Student: The target is the PRD domain of the GlcA/glcB genes antiterminator from Staphylococcus carnosus: EVRLTNEIINKSILIMEHDLKYKIDTNSIQYQRFIRHIQFLIRRLQKGEIIQVNDEFGNMLKAHYPLCYNIAVKIIKMMQQHLDVEVYEAELIYLTLHINHFTQQNEKN

The starting nanobody, numbered sequentially along its chain, is: QVQLVESGGGLVQAGGSLRLSCAASGFTSNILIMGWYRQAPGKQRELVAAILKGDETAYADFVKGRFTISRGNAKNTVYLQMNSLSVEDTAVYYCATLDHDEAADTLKLYWGQGTQVTVSS

Tutor: Every structure and change in binding here is a computed prediction, unconfirmed by measurement.

Student: Consider binder Ile33 to Leu, in CDR1. Does it raise, lower or preserve binding?

Tutor: It roughly preserves predicted binding. Neither version has a reliable pose, so there are no contacts to compare. The starting design remains our template, the best so far on which each round builds.

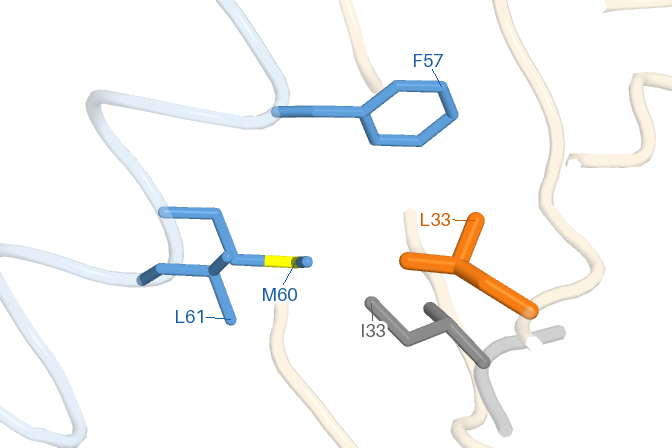
Ile33 to Leu with target Phe57, Met60 and Leu61, showing the old side chain in gray, the new in orange and target residues in blue. Here and below, any dashes link polar atoms that lie close in one sampled model; the text goes by what most predictions agree on, which may be fewer bonds.

Student: Is Glu56 to Trp in CDR2, with Thr106 to Leu in CDR3, likely to be harmful?

Tutor: No, likely neutral. Both add hydrophobic surface, but the binder's placement stays uncertain, and the template stands.

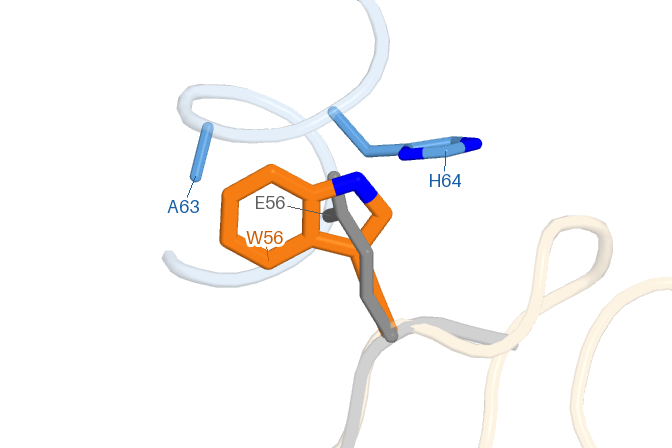
Glu56 to Trp with target Ala63 and His64, the old binder laid onto the new pose.

Student: If we swap His100 to Arg, Ala103 to Glu and Thr106 to Gly, all in CDR3, does the binder hold on differently?

Tutor: Yes, it is predicted to lose hold, so none is kept. With three substitutions and no dependable pose, the cause is unclear.

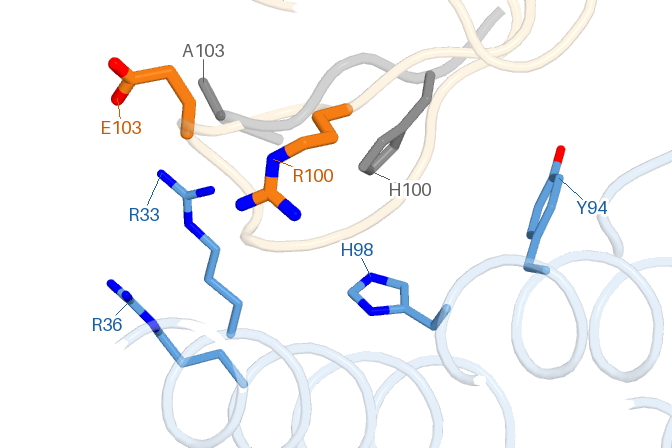
His100 to Arg and Ala103 to Glu with target Arg33, Arg36, Tyr94 and His98.

Student: Is the Asp105 to Arg variant, in CDR3, going to bind worse?

Tutor: Yes, worse in the prediction, so Asp105 stays. Reversing the charge may be the problem, though neither pose is certain enough to show why.

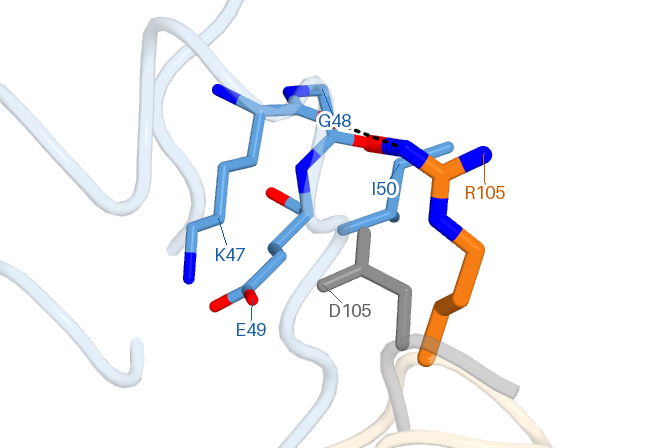
Asp105 to Arg with target Lys47 and Glu49, the old binder laid onto the new pose.

Student: What does Glu56 to Ile do to binding?

Tutor: Predicted binding is preserved, and the template is unchanged. Trading this acid for a branched hydrophobic side chain leaves the pose unresolved.

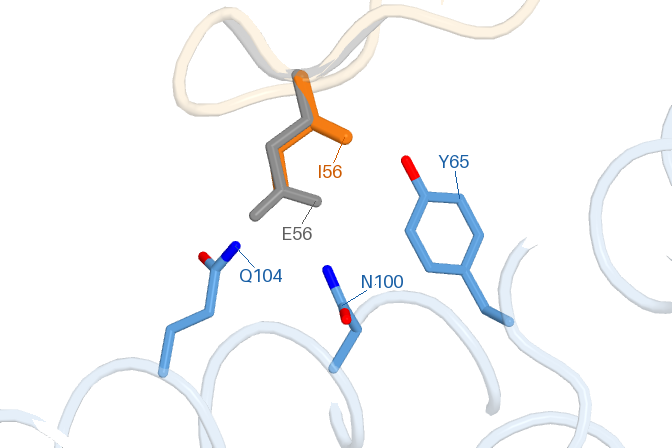
Glu56 to Ile with target Tyr65, Asn100 and Gln104, the old binder laid onto the new pose.

Student: Is Leu98 to Trp, in CDR3, likely to hurt?

Tutor: No, it is predicted to be neutral. The larger ring brings no well-defined interface, and Leu98 stays.

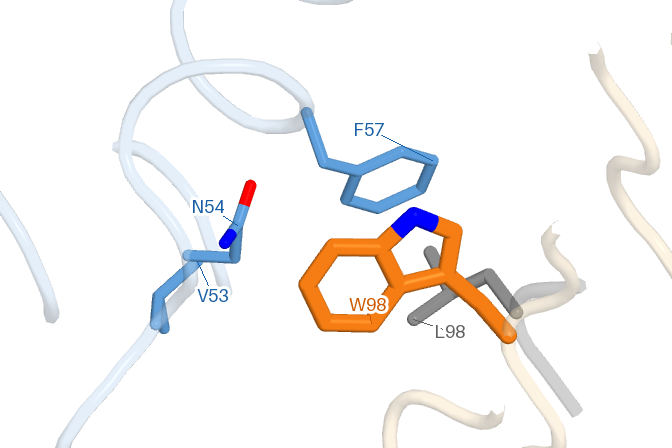
Leu98 to Trp with target Val53, Asn54 and Phe57, the old binder laid onto the new pose.

Student: With Leu32 to Tyr in CDR1 and Ala103 to Glu in CDR3, does the hold change?

Tutor: Yes, it is predicted to hold on better, and this becomes the template. A credible pose now appears, with Tyr32 resting against target Leu97 and Glu103 grazing target Arg36 and Phe40. The ring may offer leucine a broader packing surface, and the acid may suit the nearby arginine, but this round cannot separate them.

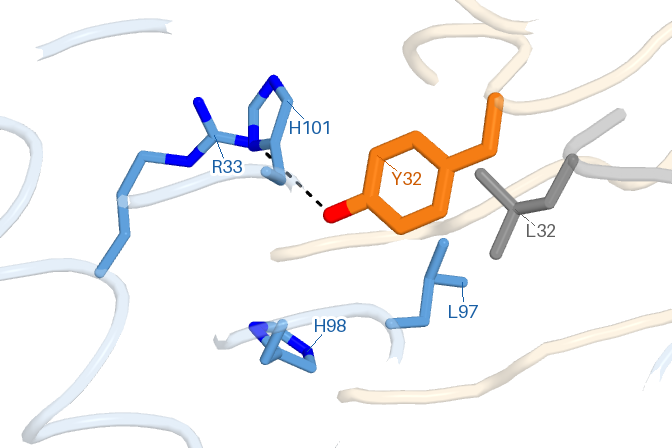
Leu32 to Tyr with target Arg33, Leu97, His98 and His101.

Student: Will Glu56 to Leu with Asp105 to Leu bind worse?

Tutor: Yes, predicted binding falls, and the template stays. Binder Glu56 has a hydrogen bond to target His64 in the template, while Asp105 hydrogen-bonds to target His37 and Tyr94 and forms a salt bridge with target Arg44. Leucine side chains can do none of this, which may be why the pose becomes uncertain.

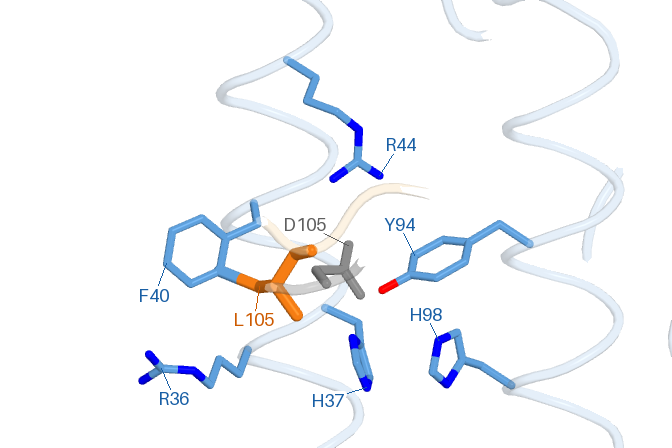
Asp105 to Leu with target His37, Phe40, Arg44 and Tyr94.

Student: Consider Glu103 to Tyr with Asp105 to Thr. Is binding raised, lowered or preserved?

Tutor: Lowered, by prediction, and both are dropped. The pose is no longer reliable. Glu103 has only light contacts to lose, so I suspect position 105, where threonine can hydrogen-bond but has no charge to pair with target Arg44. Neither substitution is isolated, though.

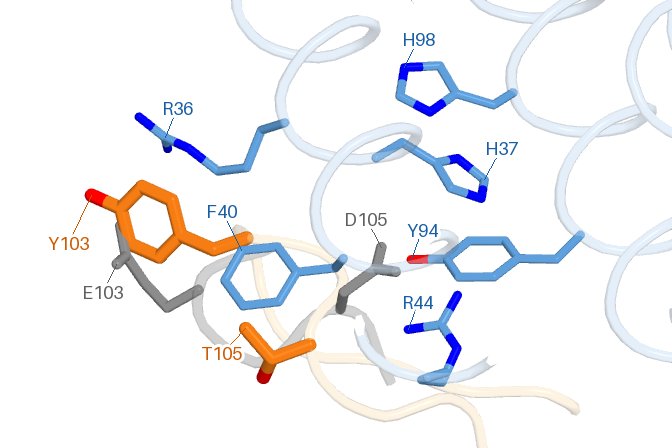
Asp105 to Thr and Glu103 to Tyr with target Arg36, His37, Phe40 and Arg44.

Student: Is Leu52 to Val in CDR2, with Glu103 to Met, likely to be harmful?

Tutor: Yes, it is expected to be harmful, so the template stands. Leu52 lies against target Met60 and Tyr65, whereas the variant has no settled placement. Valine may be too short for that patch, or methionine may forfeit an attraction to target Arg36.

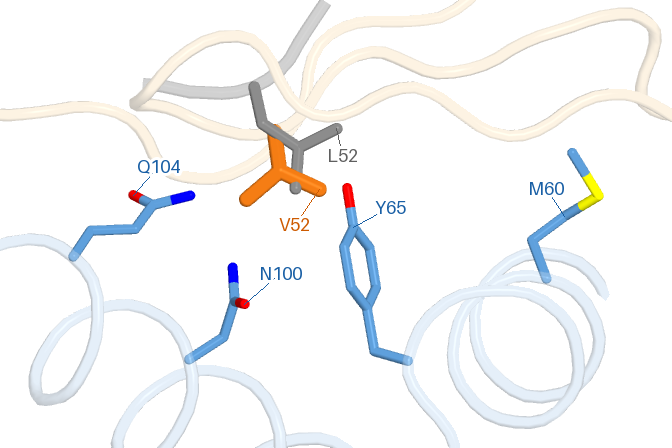
Leu52 to Val with target Met60 and Tyr65.

Student: If we swap Ala58 to Phe in CDR2 and Leu98 to Tyr, is the hold any different?

Tutor: Not really; it is modelled as about the same, and neither is kept. Phe58 retains alanine's contact with target Met60 and adds target His64. Tyr98 retains target Phe57 and reaches the target's Val53 and Asn54 backbone. Losses elsewhere, including binder Leu107 against target Leu97, may offset these gains.

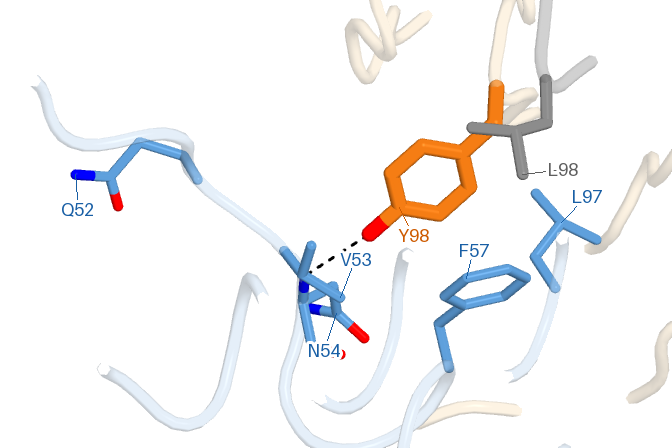
Leu98 to Tyr with target Val53, Asn54 and Phe57.

Student: Is a variant with Leu52 to Ile, plus His100 to Trp and Leu109 to Tyr in CDR3, going to bind worse?

Tutor: No, about equally in the prediction, so the template remains. Ile52 still meets target Met60, and Trp100 trades a hydrogen bond to target Tyr94 for packing against target His98. Position 109 extends from target Asn54 onto Val53 and Phe57. However, the pose shifts and Asp105 loses target His37 and Arg44, perhaps cancelling the benefit.

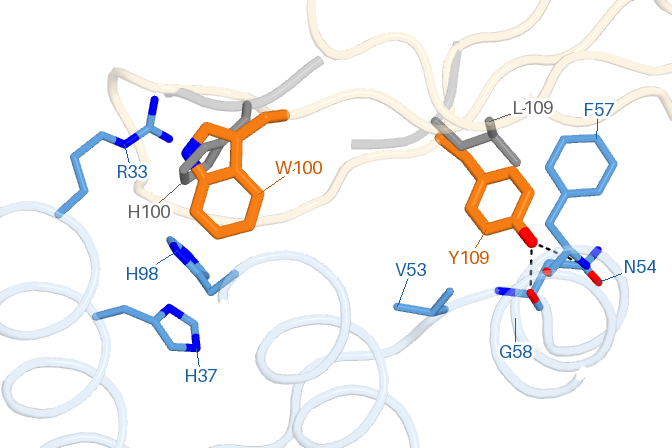
Leu109 to Tyr and His100 to Trp with target Val53, Asn54, Phe57 and His98.

Student: Consider Glu56 to Leu, with His100 to Ser and Glu102 to Tyr in CDR3. Which way does binding go?

Tutor: Predicted binding drops, and none is kept. In the template, these positions supply hydrogen bonds to target His64 and Tyr94 and a salt bridge to target Arg33, respectively. Disturbing them together plausibly explains why the variant lacks a clear pose.

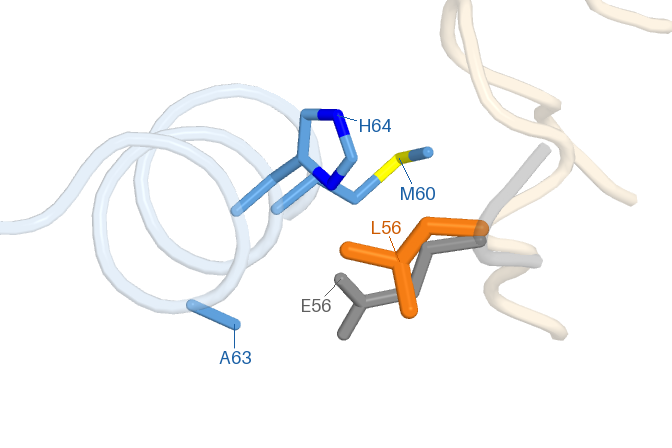
Glu56 to Leu with target Met60, Ala63 and His64, the old binder laid onto the new pose.

Student: Is changing Tyr32 back to Leu likely to hurt?

Tutor: Yes, it is predicted to hurt, so Tyr32 stays. Without the ring against target Leu97, the pose becomes uncertain even though Glu103 remains. This isolates tyrosine as a contributor to the earlier gain, while the role of Glu103 stays open.

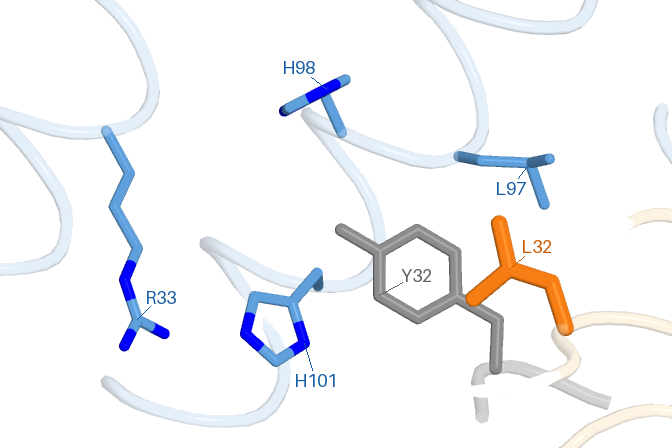
Tyr32 to Leu with target Arg33, Leu97, His98 and His101.

Student: If we swap Ala104 to Arg, in CDR3, does the binder hold on differently?

Tutor: Not really; the predicted hold is as before, and the template stands. Alanine has no consistent target contact, and arginine only brushes target Arg36 and Phe40, suggesting a position with room to spare.

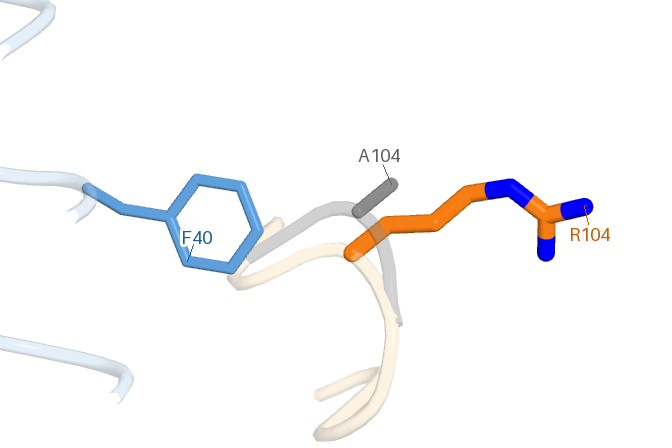
Ala104 to Arg with target Phe40.

Student: Is the Ala104 to Asp variant going to bind worse?

Tutor: No, slightly better by prediction, and it becomes the template. Aspartate adds only a glancing contact with target Phe40, which hardly explains the gain. Attraction to nearby target arginines is possible, but presumably weak, since a positive charge here carries no evident penalty.

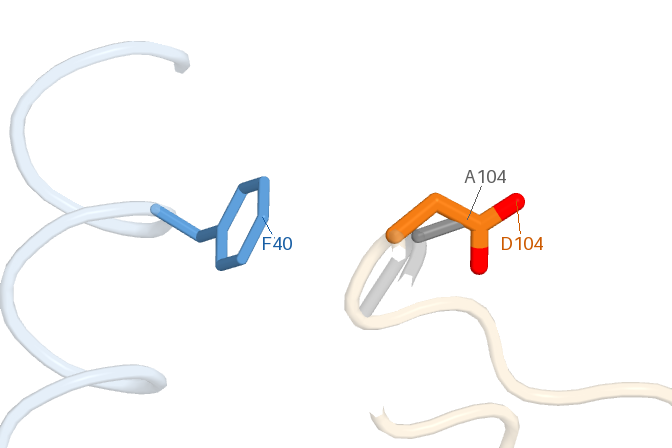
Ala104 to Asp with target Phe40.

Student: Do Leu52 to Asn and Lys53 to Gln, both in CDR2, raise, lower or preserve binding?

Tutor: They lower predicted binding and are dropped. The pose becomes unreliable. Lys53 touches target His101 but sits near the like charge of target Arg33, so glutamine could ease repulsion. Any relief may be outweighed by losing that contact, or by putting polar asparagine where leucine meets target Met60 and Tyr65.

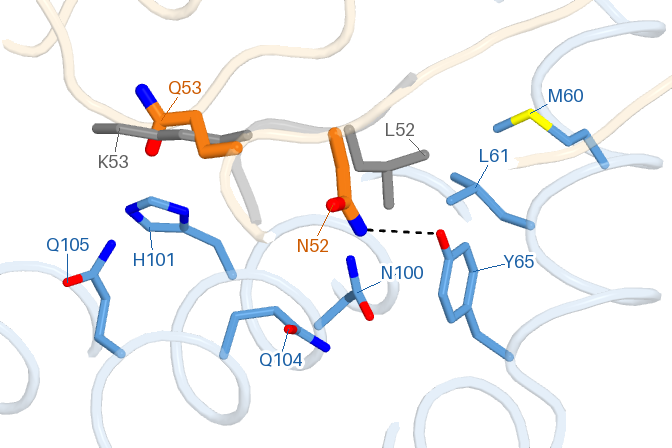
Leu52 to Asn and Lys53 to Gln with target Met60, Leu61, Tyr65 and His101.

Student: Are His100 to Glu, Asp104 to Glu and Leu109 to Glu together likely to be harmful?

Tutor: No, the predicted benefit is large, and this becomes the template. Glu100 keeps histidine's hydrogen bond and packing with target Tyr94. Position 104 moves its faint contact from target Phe40 to Arg44. Where leucine only skims target Asn54, Glu109 lies against it and hydrogen-bonds to both its side chain and backbone.

Binder framework residue Tyr37 also gains a hydrogen bond to that asparagine, and binder Ile33 reaches target Leu61, though a few other contacts lapse. Better polar pairing and more negative charge near the target's arginines may explain the gain, but no single substitution can take the credit.

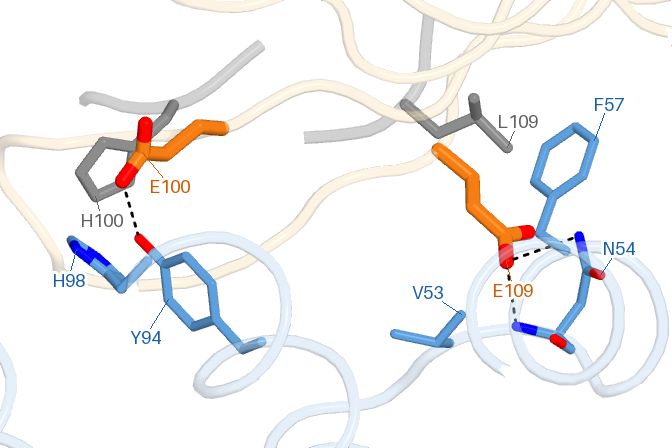
His100 to Glu and Leu109 to Glu with target Asn54, Phe57, Tyr94 and His98.

Student: Which design is best overall?

Tutor: This last template, with a confidently modelled interface and far better predicted binding than the start. It carries Leu32 to Tyr, His100 to Glu, Ala103 to Glu, Ala104 to Glu and Leu109 to Glu: QVQLVESGGGLVQAGGSLRLSCAASGFTSNIYIMGWYRQAPGKQRELVAAILKGDETAYADFVKGRFTISRGNAKNTVYLQMNSLSVEDTAVYYCATLDEDEEEDTLKEYWGQGTQVTVSS

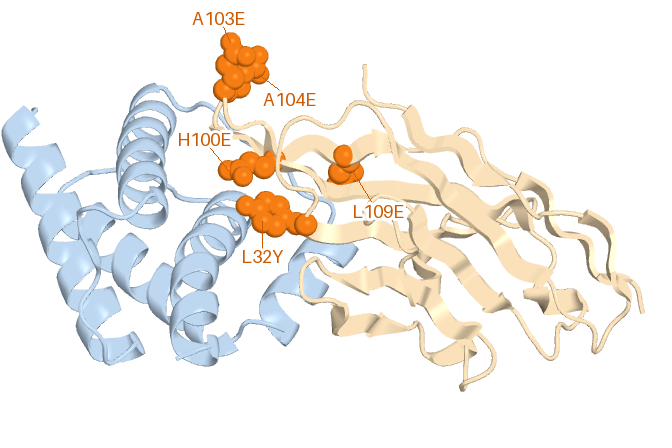
The whole final complex, with the target pale blue, the binder pale orange and side chains that differ from the start as orange spheres.

Student: What does this target want from a binder?

Tutor: The predictions favor an acidic CDR3 beside a hydrophobic patch. Binder Asp105 pairs with target Arg44 and His37, Glu102 with target Arg33, Glu100 with target Tyr94, and Glu109 and Tyr37 with target Asn54. Binder positions 103 and 104 are more peripheral and accept acids.

For packing, they favor tyrosine over leucine at binder position 32, against target Leu97. The binder's nonpolar Ile33, Leu47, Leu52 and Leu98 cover the target helix bearing Phe57, Met60 and Leu61, while binder Leu107 meets target Val53, Tyr94 and Leu97.

They argue against replacing Asp105, since every variant that does so fares worse. Shortening Leu52, making it polar, or stripping the acids from binder positions 56 and 102 also looks risky, though that evidence comes from combined substitutions. Extra aromatic bulk at binder positions 58, 98, 100 and 109 makes new contacts without improving predicted binding.